# Questions and answers on a minibinder for the chaperone ClpB

What does the binder cover on its target? The target is the chaperone protein ClpB from Bacillota, and the sequence shown may be only one domain of it. The covered surface is mostly helical, with a few loop residues. It offers greasy leucine, isoleucine and alanine side chains, a group of basic arginines and lysines, and some acidic residues.

Target sequence: MFYKPLNKEAITTIVDLLMKELNSRLKENKLKCTLTPRAKAFIAEEGFDPVYGARPLKRYLQKTVETLIAKIIIKDDPKPDTEFIVDEKNGELFVKGH

Starting binder sequence: NNKKEEEEGEDDEEDELERLEERLERKERYKKFLEQKMENFLKDEDGEDPEEIREVIKEIKKLLKIVEKQMEEIAELLKEEEQ

Here is the predicted structure of the unmutated complex.
């Protein structure tokens, strides 16, 4: 059995990398997405699995943040260069101002 | 957004055409983003909970339906403006 100690900084770095990948895809639509520190910490805690590591984290971010952004893009048809700031409150991720 | 309602003539039709075309292009790019999201999600097969996968795919398909309907409406408006 392998069980890595939780290293908050390493998990957060992985979240940053995954966000960079998401932003590369959003860039084709001239859009950008940024996580608040609270949202980032929440995603790291909820999406990390000690057994499977960072792989569920990528899946979690795709399921939560990407889907949230996709819904807003379709509903609001945002202006070019819009930046989505994703925050967390009471166990829910949301886009600020939405 | 009622600036065009004040006895505006010929130039308003061309401006509206351009706006509709730009909007259609954005909707096409949104559709591609959703299609890429679905493909990426389906490619990642290891250790996944099938129920969670189904829920995400269901959501993406719902969004695709919405954007496709929006594109159809814009395309119809474009045909009317070009005549």
């Amino acid at each position: 059995m392998f069980y890595k100690p939780l290293n908050k900084e390493a998990i957060t770095t992985i979240v940053d990398l995954l966000m960079k990948e998401l932003n590369s895809r959003l860039k084709e639509n001239k859009l950008k997405c940024t996580l608040t520190p609270r949202a980032k910490a929440f995603i790291a805690e909820e999406g990390f699995d000690p057994v499977y590591g960072a792989r569920p984290l990528k899946r979690y971010l795709q399921k939560t943040v990407e889907t949230l952004i996709a819904k807003i893009i379709i509903k609001d048809d945002p202006k070019p260069d819009t930046e989505f700031i994703v925050d967390e409150k009471n166990g829910e991720l949301f886009v600020k101002g939405h | 957004n009622n600036k065009k309602e004040e006895e505006e003539g010929e130039d308003d039709e061309e401006d509206e055409l351009e706006r509709l075309e730009e909007r259609l292009e954005r909707k096409e790019r949104y559709k591609k983003f959703l299609e890429q999201k679905m493909e990426n999600f389906l490619k990642d097969e290891d250790g996944e909970d099938p129920e969670e996968i189904r829920e995400v795919i269901k959501e993406i398909k719902k969004l695709l339906k919405i954007v496709e309907k929006q594109m159809e409406e814009i395309a119809e408006l474009l045909k009317e403006e070009e005549q």

How does the starting design sit there? Two binder helices and the loop between them face the target. On helix 1, Arg26 and Tyr30 reach the target's Asp77, Phe33 and Leu34 meet greasy residues, and Lys37 pairs with the target's Glu66. The loop and helix 2 place acids beside the target's Arg55, Arg59, Lys63 and Lys71, while Leu63, Ile66 and Val67 add greasy contact.

The structures and binding effects here are all computed, not measured, and could be wrong. Each mutant is compared with the baseline, the best design so far. Mutations are always in the binder.

## Arg29Leu

Does the Arg29Leu mutant lose affinity for ClpB? Arg29, on helix 1, only grazes the target's Glu28 and Asn29.

Prediction: No, affinity is preserved, and the baseline stays as it is. Leu29 rests against the target's Asn29, while the binder's Lys32 now pairs with the target's Glu28. That new charge pair may make up for the arginine's lost charge.

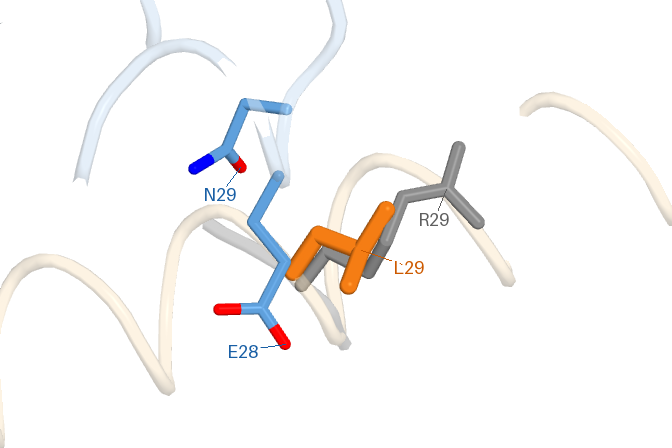
Close-up of Arg29Leu with the target's Glu28 and Asn29; the old side chain is gray, the new one orange and the target's residues blue. Here and below, any dashes link polar atoms that lie close in one sampled model; some don't hold up in repeat predictions, and the text doesn't count them.

## Glu48Leu/Leu63Val

Can you please tell me, is the Glu48Leu/Leu63Val mutant better, worse, or the same as the baseline for binding ClpB? Glu48, in the loop, forms a salt bridge with the target's Arg59. Leu63, on helix 2, lies against the target's Ala70 and Lys71.

Prediction: Much worse, so the baseline is kept. The mutant's modelled placement is too uncertain for its contacts to be read. One mutation removes a charge that suits Arg59 and the other trims a greasy side chain, so either could be to blame.

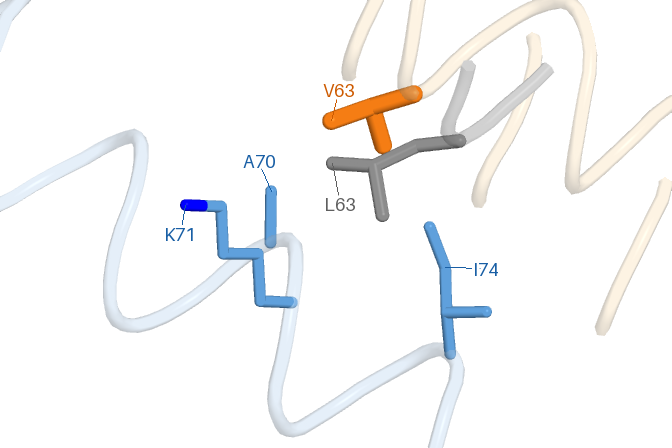
Close-up of Leu63Val with the target's Ala70, Lys71 and Ile74.

## Arg29Pro/Lys37Ala

Can you tell me, please, whether binding to ClpB gets worse or better with the Arg29Pro/Lys37Ala mutant? Arg29 makes only light contact with the target's Glu28 and Asn29. Lys37, mid-helix 1, does more: a salt bridge with the target's Glu66 and hydrogen bonds to Thr67 and the backbone of Gln62.

Prediction: Worse, most likely, and the baseline does not change. Ala37 comes only lightly near the target's Arg25 and Glu66, and Pro29 just reaches Asn29. Alanine can neither pair with Glu66 nor hydrogen-bond through its side chain, a likely cost. Proline also tends to disturb helices, so the blame is not settled.

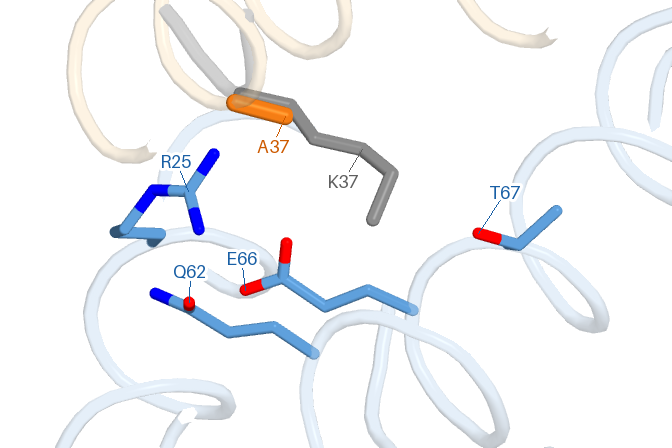
Close-up of Lys37Ala with the target's Arg25, Gln62, Glu66 and Thr67.

## Gly47Asp/Val56Thr

Does the Gly47Asp/Val56Thr mutant lose affinity for ClpB? Gly47, in the loop, has no lasting contact with the target. Val56, on helix 2, lies against the target's Lys63.

Prediction: No, it gains affinity, and this mutant becomes the baseline. Asp47 forms a salt bridge with the target's Arg55, while Thr56 keeps only a light touch on Lys63. The new acid beside a basic residue is a plausible source of the gain, though the two mutations are not tested apart.

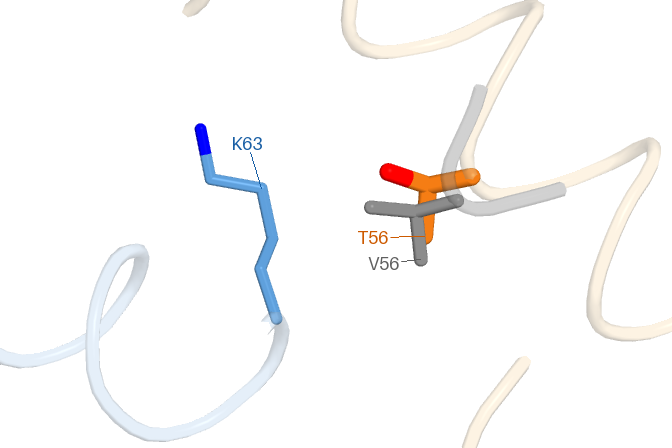
Close-up of Val56Thr with the target's Lys63.

## Tyr30Phe/Glu48Lys

Can you please tell me, is the Tyr30Phe/Glu48Lys mutant better, worse, or the same as the baseline for binding ClpB? Tyr30, on helix 1, lies against the target's Ile73 and Asp77 and hydrogen-bonds to Asp77. Glu48 forms salt bridges with the target's Arg59 and Lys63.

Prediction: The same, or nearly so; the baseline stays. Phe30 keeps an aromatic ring against the target's Ala70, Ile73 and Ile74, but loses the bond to Asp77. Lys48 still lies along Arg59, without the salt bridges. The binder's Lys27 now pairs with Asp77, which may offset part of the loss.

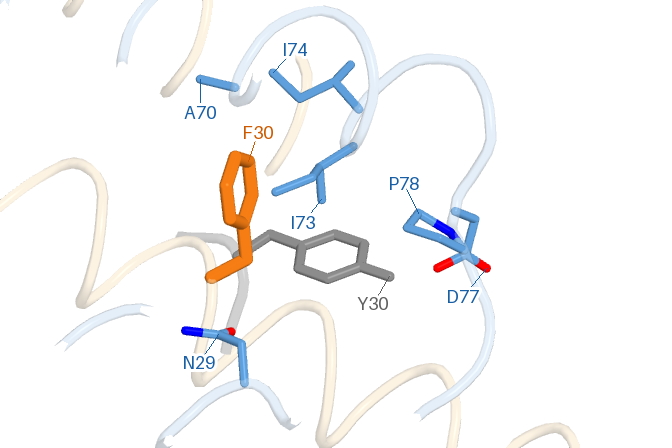
Close-up of Tyr30Phe with the target's Asn29, Ala70, Ile73, Ile74, Asp77 and Pro78.

## Lys27Arg

Can you tell me, please, whether binding to ClpB gets worse or better with the Lys27Arg mutant? Lys27, near the start of helix 1, uses its side chain to hydrogen-bond to the backbone of the target's Ile74.

Prediction: Better, most likely, and this mutant is the new baseline. Arg27 lies against the target's Asp77 and forms a salt bridge with it, although the binder's Asp47 loses its salt bridge with Arg55. The gain probably comes from the opposite charges meeting at Asp77.

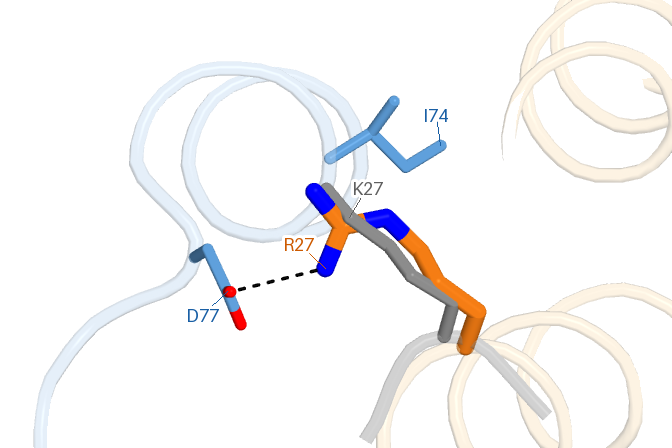
Close-up of Lys27Arg with the target's Ile74 and Asp77.

## Leu34Phe/Leu42Arg

Does the Leu34Phe/Leu42Arg mutant lose affinity for ClpB? Leu34, on helix 1, rests against the target's Ile74. Leu42, further along the same helix, has no steady contact with the target.

Prediction: Yes, affinity is lost, by a wide margin, and the baseline is unchanged. The model gives no trustworthy placement, so no new contacts can be described. Phenylalanine may be too large beside Ile74, or the charge at position 42 may upset the binder itself; the pair cannot say which.

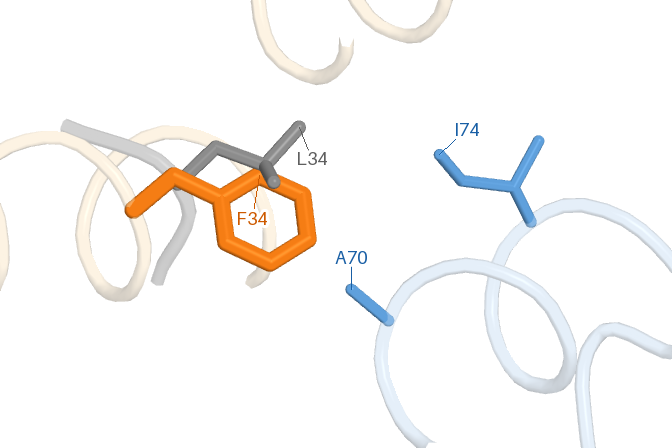
Close-up of Leu34Phe with the target's Ala70 and Ile74.

## Arg26Met

Can you please tell me, is the Arg26Met mutant better, worse, or the same as the baseline for binding ClpB? Arg26, on helix 1, holds a salt bridge with the target's Asp77.

Prediction: Far worse, so the baseline stands. The modelled complex is again too unsure to show what Met26 touches. Methionine is uncharged and cannot form a salt bridge with Asp77, which probably explains much of the drop.

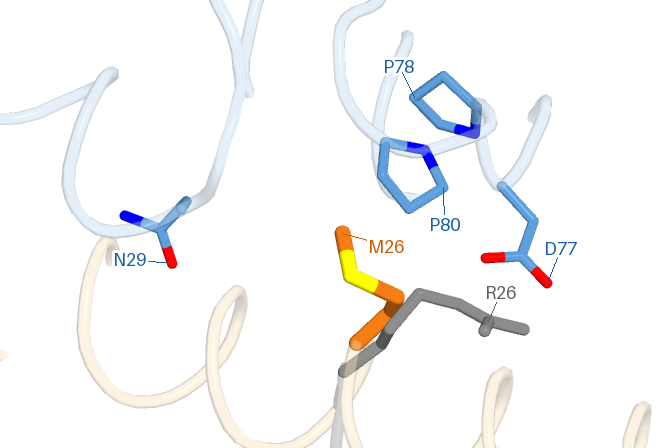
Close-up of Arg26Met with the target's Asn29, Asp77, Pro78 and Pro80.

## Tyr30Lys

Can you tell me, please, whether binding to ClpB gets worse or better with the Tyr30Lys mutant? Tyr30 lies against the target's Asn29, Ile73 and Asp77, and hydrogen-bonds to Asp77.

Prediction: Worse, most likely, and by a large amount; the baseline remains. Lys30 still reaches Ile73 and forms a salt bridge with Asp77, so charge alone does not seem to satisfy this site. The likely loss is the aromatic ring, which Phe30 kept.

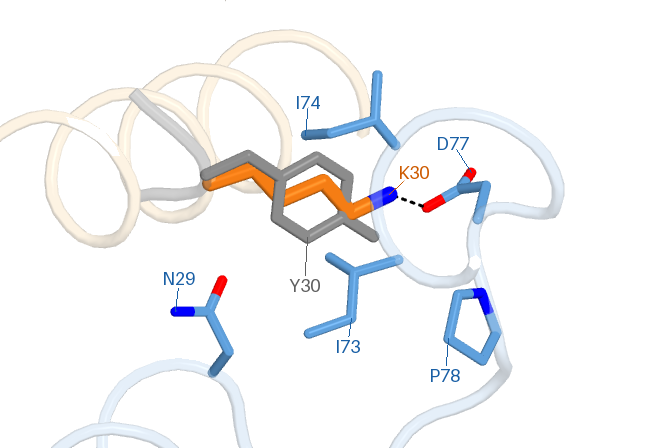
Close-up of Tyr30Lys with the target's Asn29, Ile73, Ile74, Asp77 and Pro78.

## Arg26Asn/Phe41Arg

Does the Arg26Asn/Phe41Arg mutant lose affinity for ClpB? Arg26 holds its salt bridge with the target's Asp77. Phe41, near the end of helix 1, lies against the target's Arg59, and its backbone hydrogen-bonds to that residue.

Prediction: Yes, affinity is lost, and the baseline is retained. Asn26 keeps a hydrogen bond to Asp77 but not the salt bridge, and Arg41 brings a second positive charge close to Arg59. Both changes look unfavorable, and their shares cannot be separated.

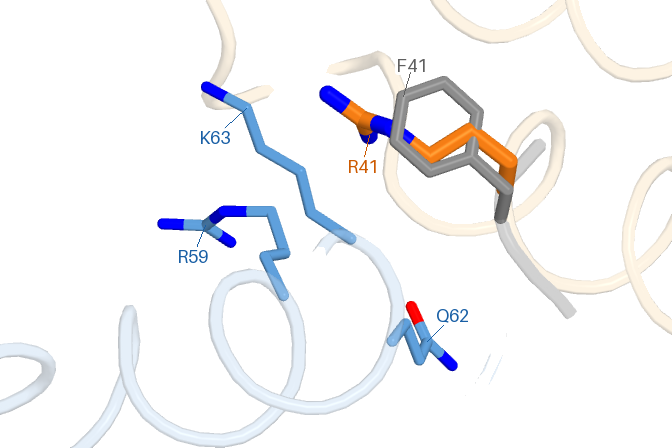
Close-up of Phe41Arg with the target's Arg59, Gln62 and Lys63.

## Lys37His/Phe41Leu

Can you please tell me, is the Lys37His/Phe41Leu mutant better, worse, or the same as the baseline for binding ClpB? Lys37 pairs with the target's Glu66 and hydrogen-bonds to Thr67 and the backbone of Gln62. Phe41 lies against Arg59, with a backbone hydrogen bond to it.

Prediction: Better, and this mutant takes over as the baseline. His37 keeps both hydrogen bonds and still lies against Glu66, but without the salt bridge. Leu41 keeps the backbone bond to Arg59 and turns to Gln62. The binder's Tyr30 and Ile53 also gain contacts, with Ile74 and Arg59. The contacts do not show which mutation helps.

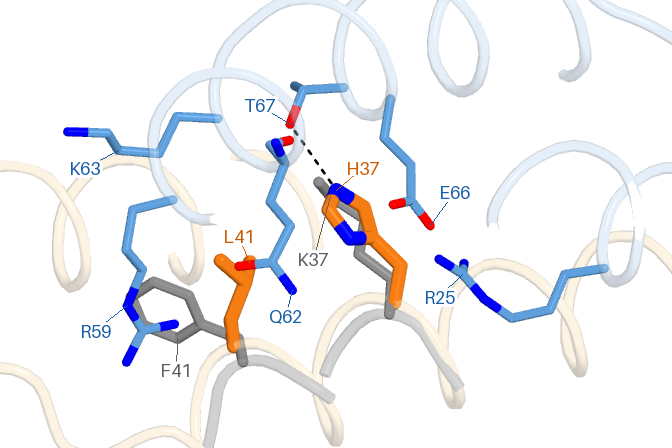
Close-up of Lys37His and Phe41Leu with the target's Arg25, Arg59, Gln62, Lys63, Glu66 and Thr67.

## Lys4Glu/Asp44His

Can you tell me, please, whether binding to ClpB gets worse or better with the Lys4Glu/Asp44His mutant? Lys4, in the loop before helix 1, has no steady contact with the target. Asp44, in the loop between the helices, makes a backbone hydrogen bond to the target's Arg59.

Prediction: Most likely neither, so the baseline stays in place. Glu4 remains free of the target. His44 rests against Arg59 and hydrogen-bonds to Gln62, a swap of contacts that may roughly balance.

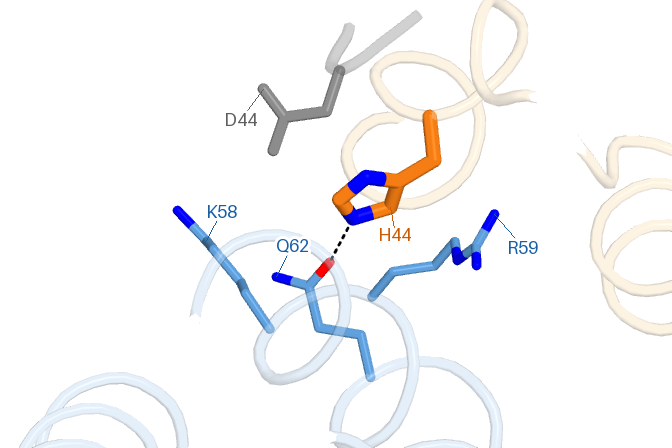
Close-up of Asp44His with the target's Lys58, Arg59 and Gln62.

## Asn40Gly/Asp44His

Does the Asn40Gly/Asp44His mutant lose affinity for ClpB? Asn40, on helix 1, lightly meets the target's Arg25, Arg59 and Gln62. Asp44 makes its backbone hydrogen bond to Arg59.

Prediction: No, affinity is preserved, and the baseline carries on. Gly40 sits near Gln62 alone, and His44 lies against Arg59. Little was resting on the asparagine side chain, which may be why its removal costs so little.

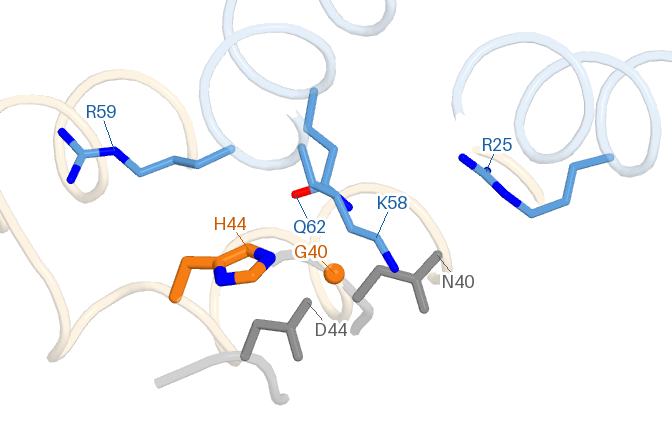
Close-up of Asp44His and Asn40Gly with the target's Arg25, Lys58, Arg59 and Gln62.

## Asp44His

Can you please tell me, is the Asp44His mutant better, worse, or the same as the baseline for binding ClpB? Here Asp44, with its backbone hydrogen bond to the target's Arg59, is the only residue replaced.

Prediction: The same, to within a small difference; the baseline is kept. His44 lies against Arg59 and hydrogen-bonds to Gln62. Either polar side chain seems acceptable here, probably because the aspartate's contact came from its backbone.

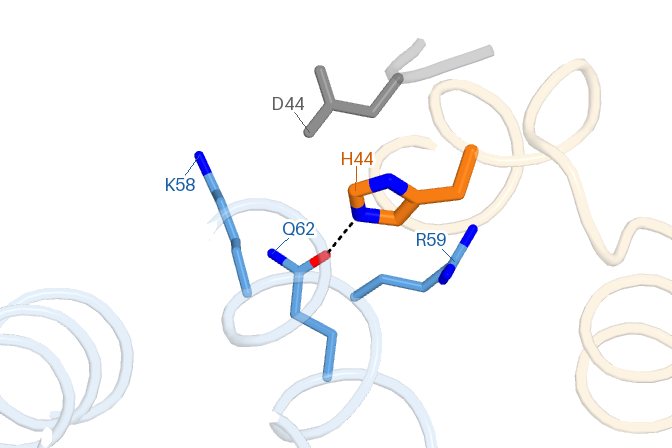
Close-up of the single mutation Asp44His with the target's Lys58, Arg59 and Gln62.

## Leu41Asn/Ile66Met

Can you tell me, please, whether binding to ClpB gets worse or better with the Leu41Asn/Ile66Met mutant? Leu41 rests against the target's Gln62 and makes a backbone hydrogen bond to Arg59. Ile66, on helix 2, lies against the target's Ile74.

Prediction: Worse, most likely, and the baseline holds. Asn41 keeps only a faint contact with Gln62, while Met66 still covers Ile74 and adds Lys75. The polar asparagine is the likelier culprit, but the pair does not prove it.

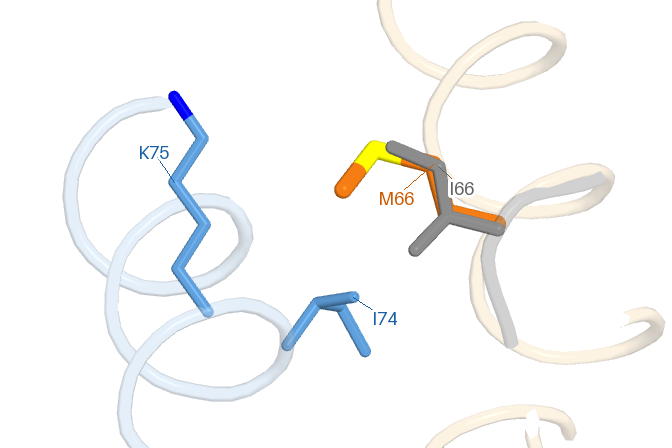
Close-up of Ile66Met with the target's Ile74 and Lys75.

## Gln70Arg

Does the Gln70Arg mutant lose affinity for ClpB? Gln70, late in helix 2, has only a slight contact with the target's Ile74.

Prediction: No, affinity is preserved, and the baseline is not replaced. Arg70 has no steady contact with the target. With so little contact to lose, a small effect is unsurprising.

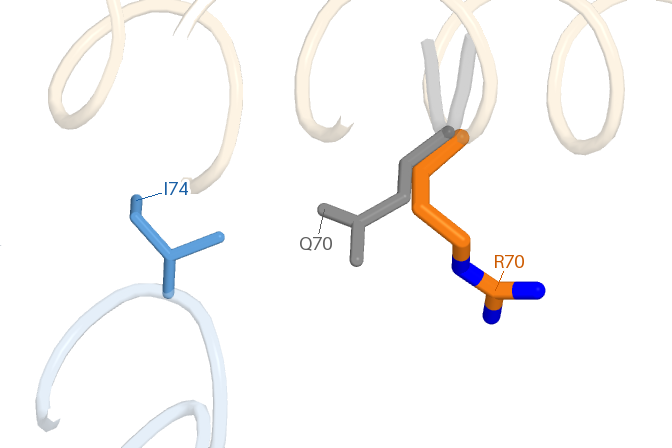
Close-up of Gln70Arg with the target's Ile74.

## Which design comes out best?

The best design is the baseline set by Lys37His/Phe41Leu, which also carries Gly47Asp, Val56Thr and Lys27Arg. It is predicted to bind far better than the starting design.

Final binder sequence: NNKKEEEEGEDDEEDELERLEERLERRERYKKFLEQHMENLLKDEDDEDPEEIRETIKEIKKLLKIVEKQMEEIAELLKEEEQ

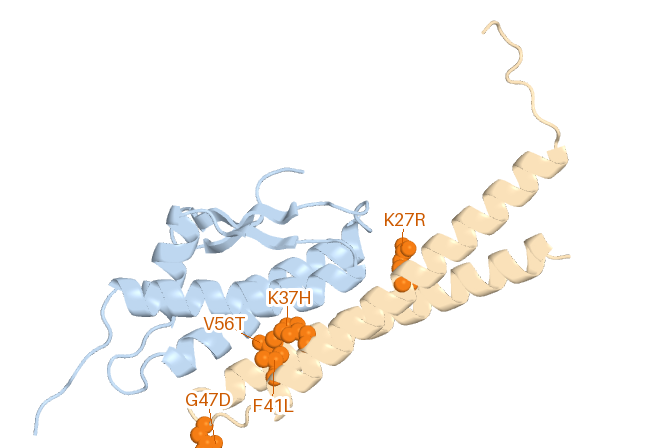
The whole final complex, with the target pale blue, the binder pale orange, and the side chains that differ from the start shown as orange spheres.

## What does this target want from a binder?

The predictions favor positive charge at binder positions 26 and 27, facing the target's Asp77. Arginine suits both, and losing it at 26 looks costly. Position 30 favors an aromatic ring against Ile73 and Ile74; lysine fails there despite its salt bridge.

Position 34 holds a leucine against Ile74, and position 63 one against Ala70 and Lys71. Replacements at both did badly, but only alongside other mutations. Position 37 seems to want a side chain that can hydrogen-bond near Gln62 and Thr67, as lysine and histidine do and alanine cannot. Position 41 appears to favor a greasy residue, leucine in the best design, over arginine or asparagine, though each was tested in a pair.

Acids suit the basic patch around Arg55, Arg59, Lys63 and Lys71, with Asp47 a probable help. That rule is not strict, since Lys48 was tolerated alongside Phe30. Positions 29, 44 and 70 accept some changes with little predicted effect. What to avoid, then, is giving up the charge facing Asp77, losing the ring at 30, or placing a positive charge at 41 close to Arg59.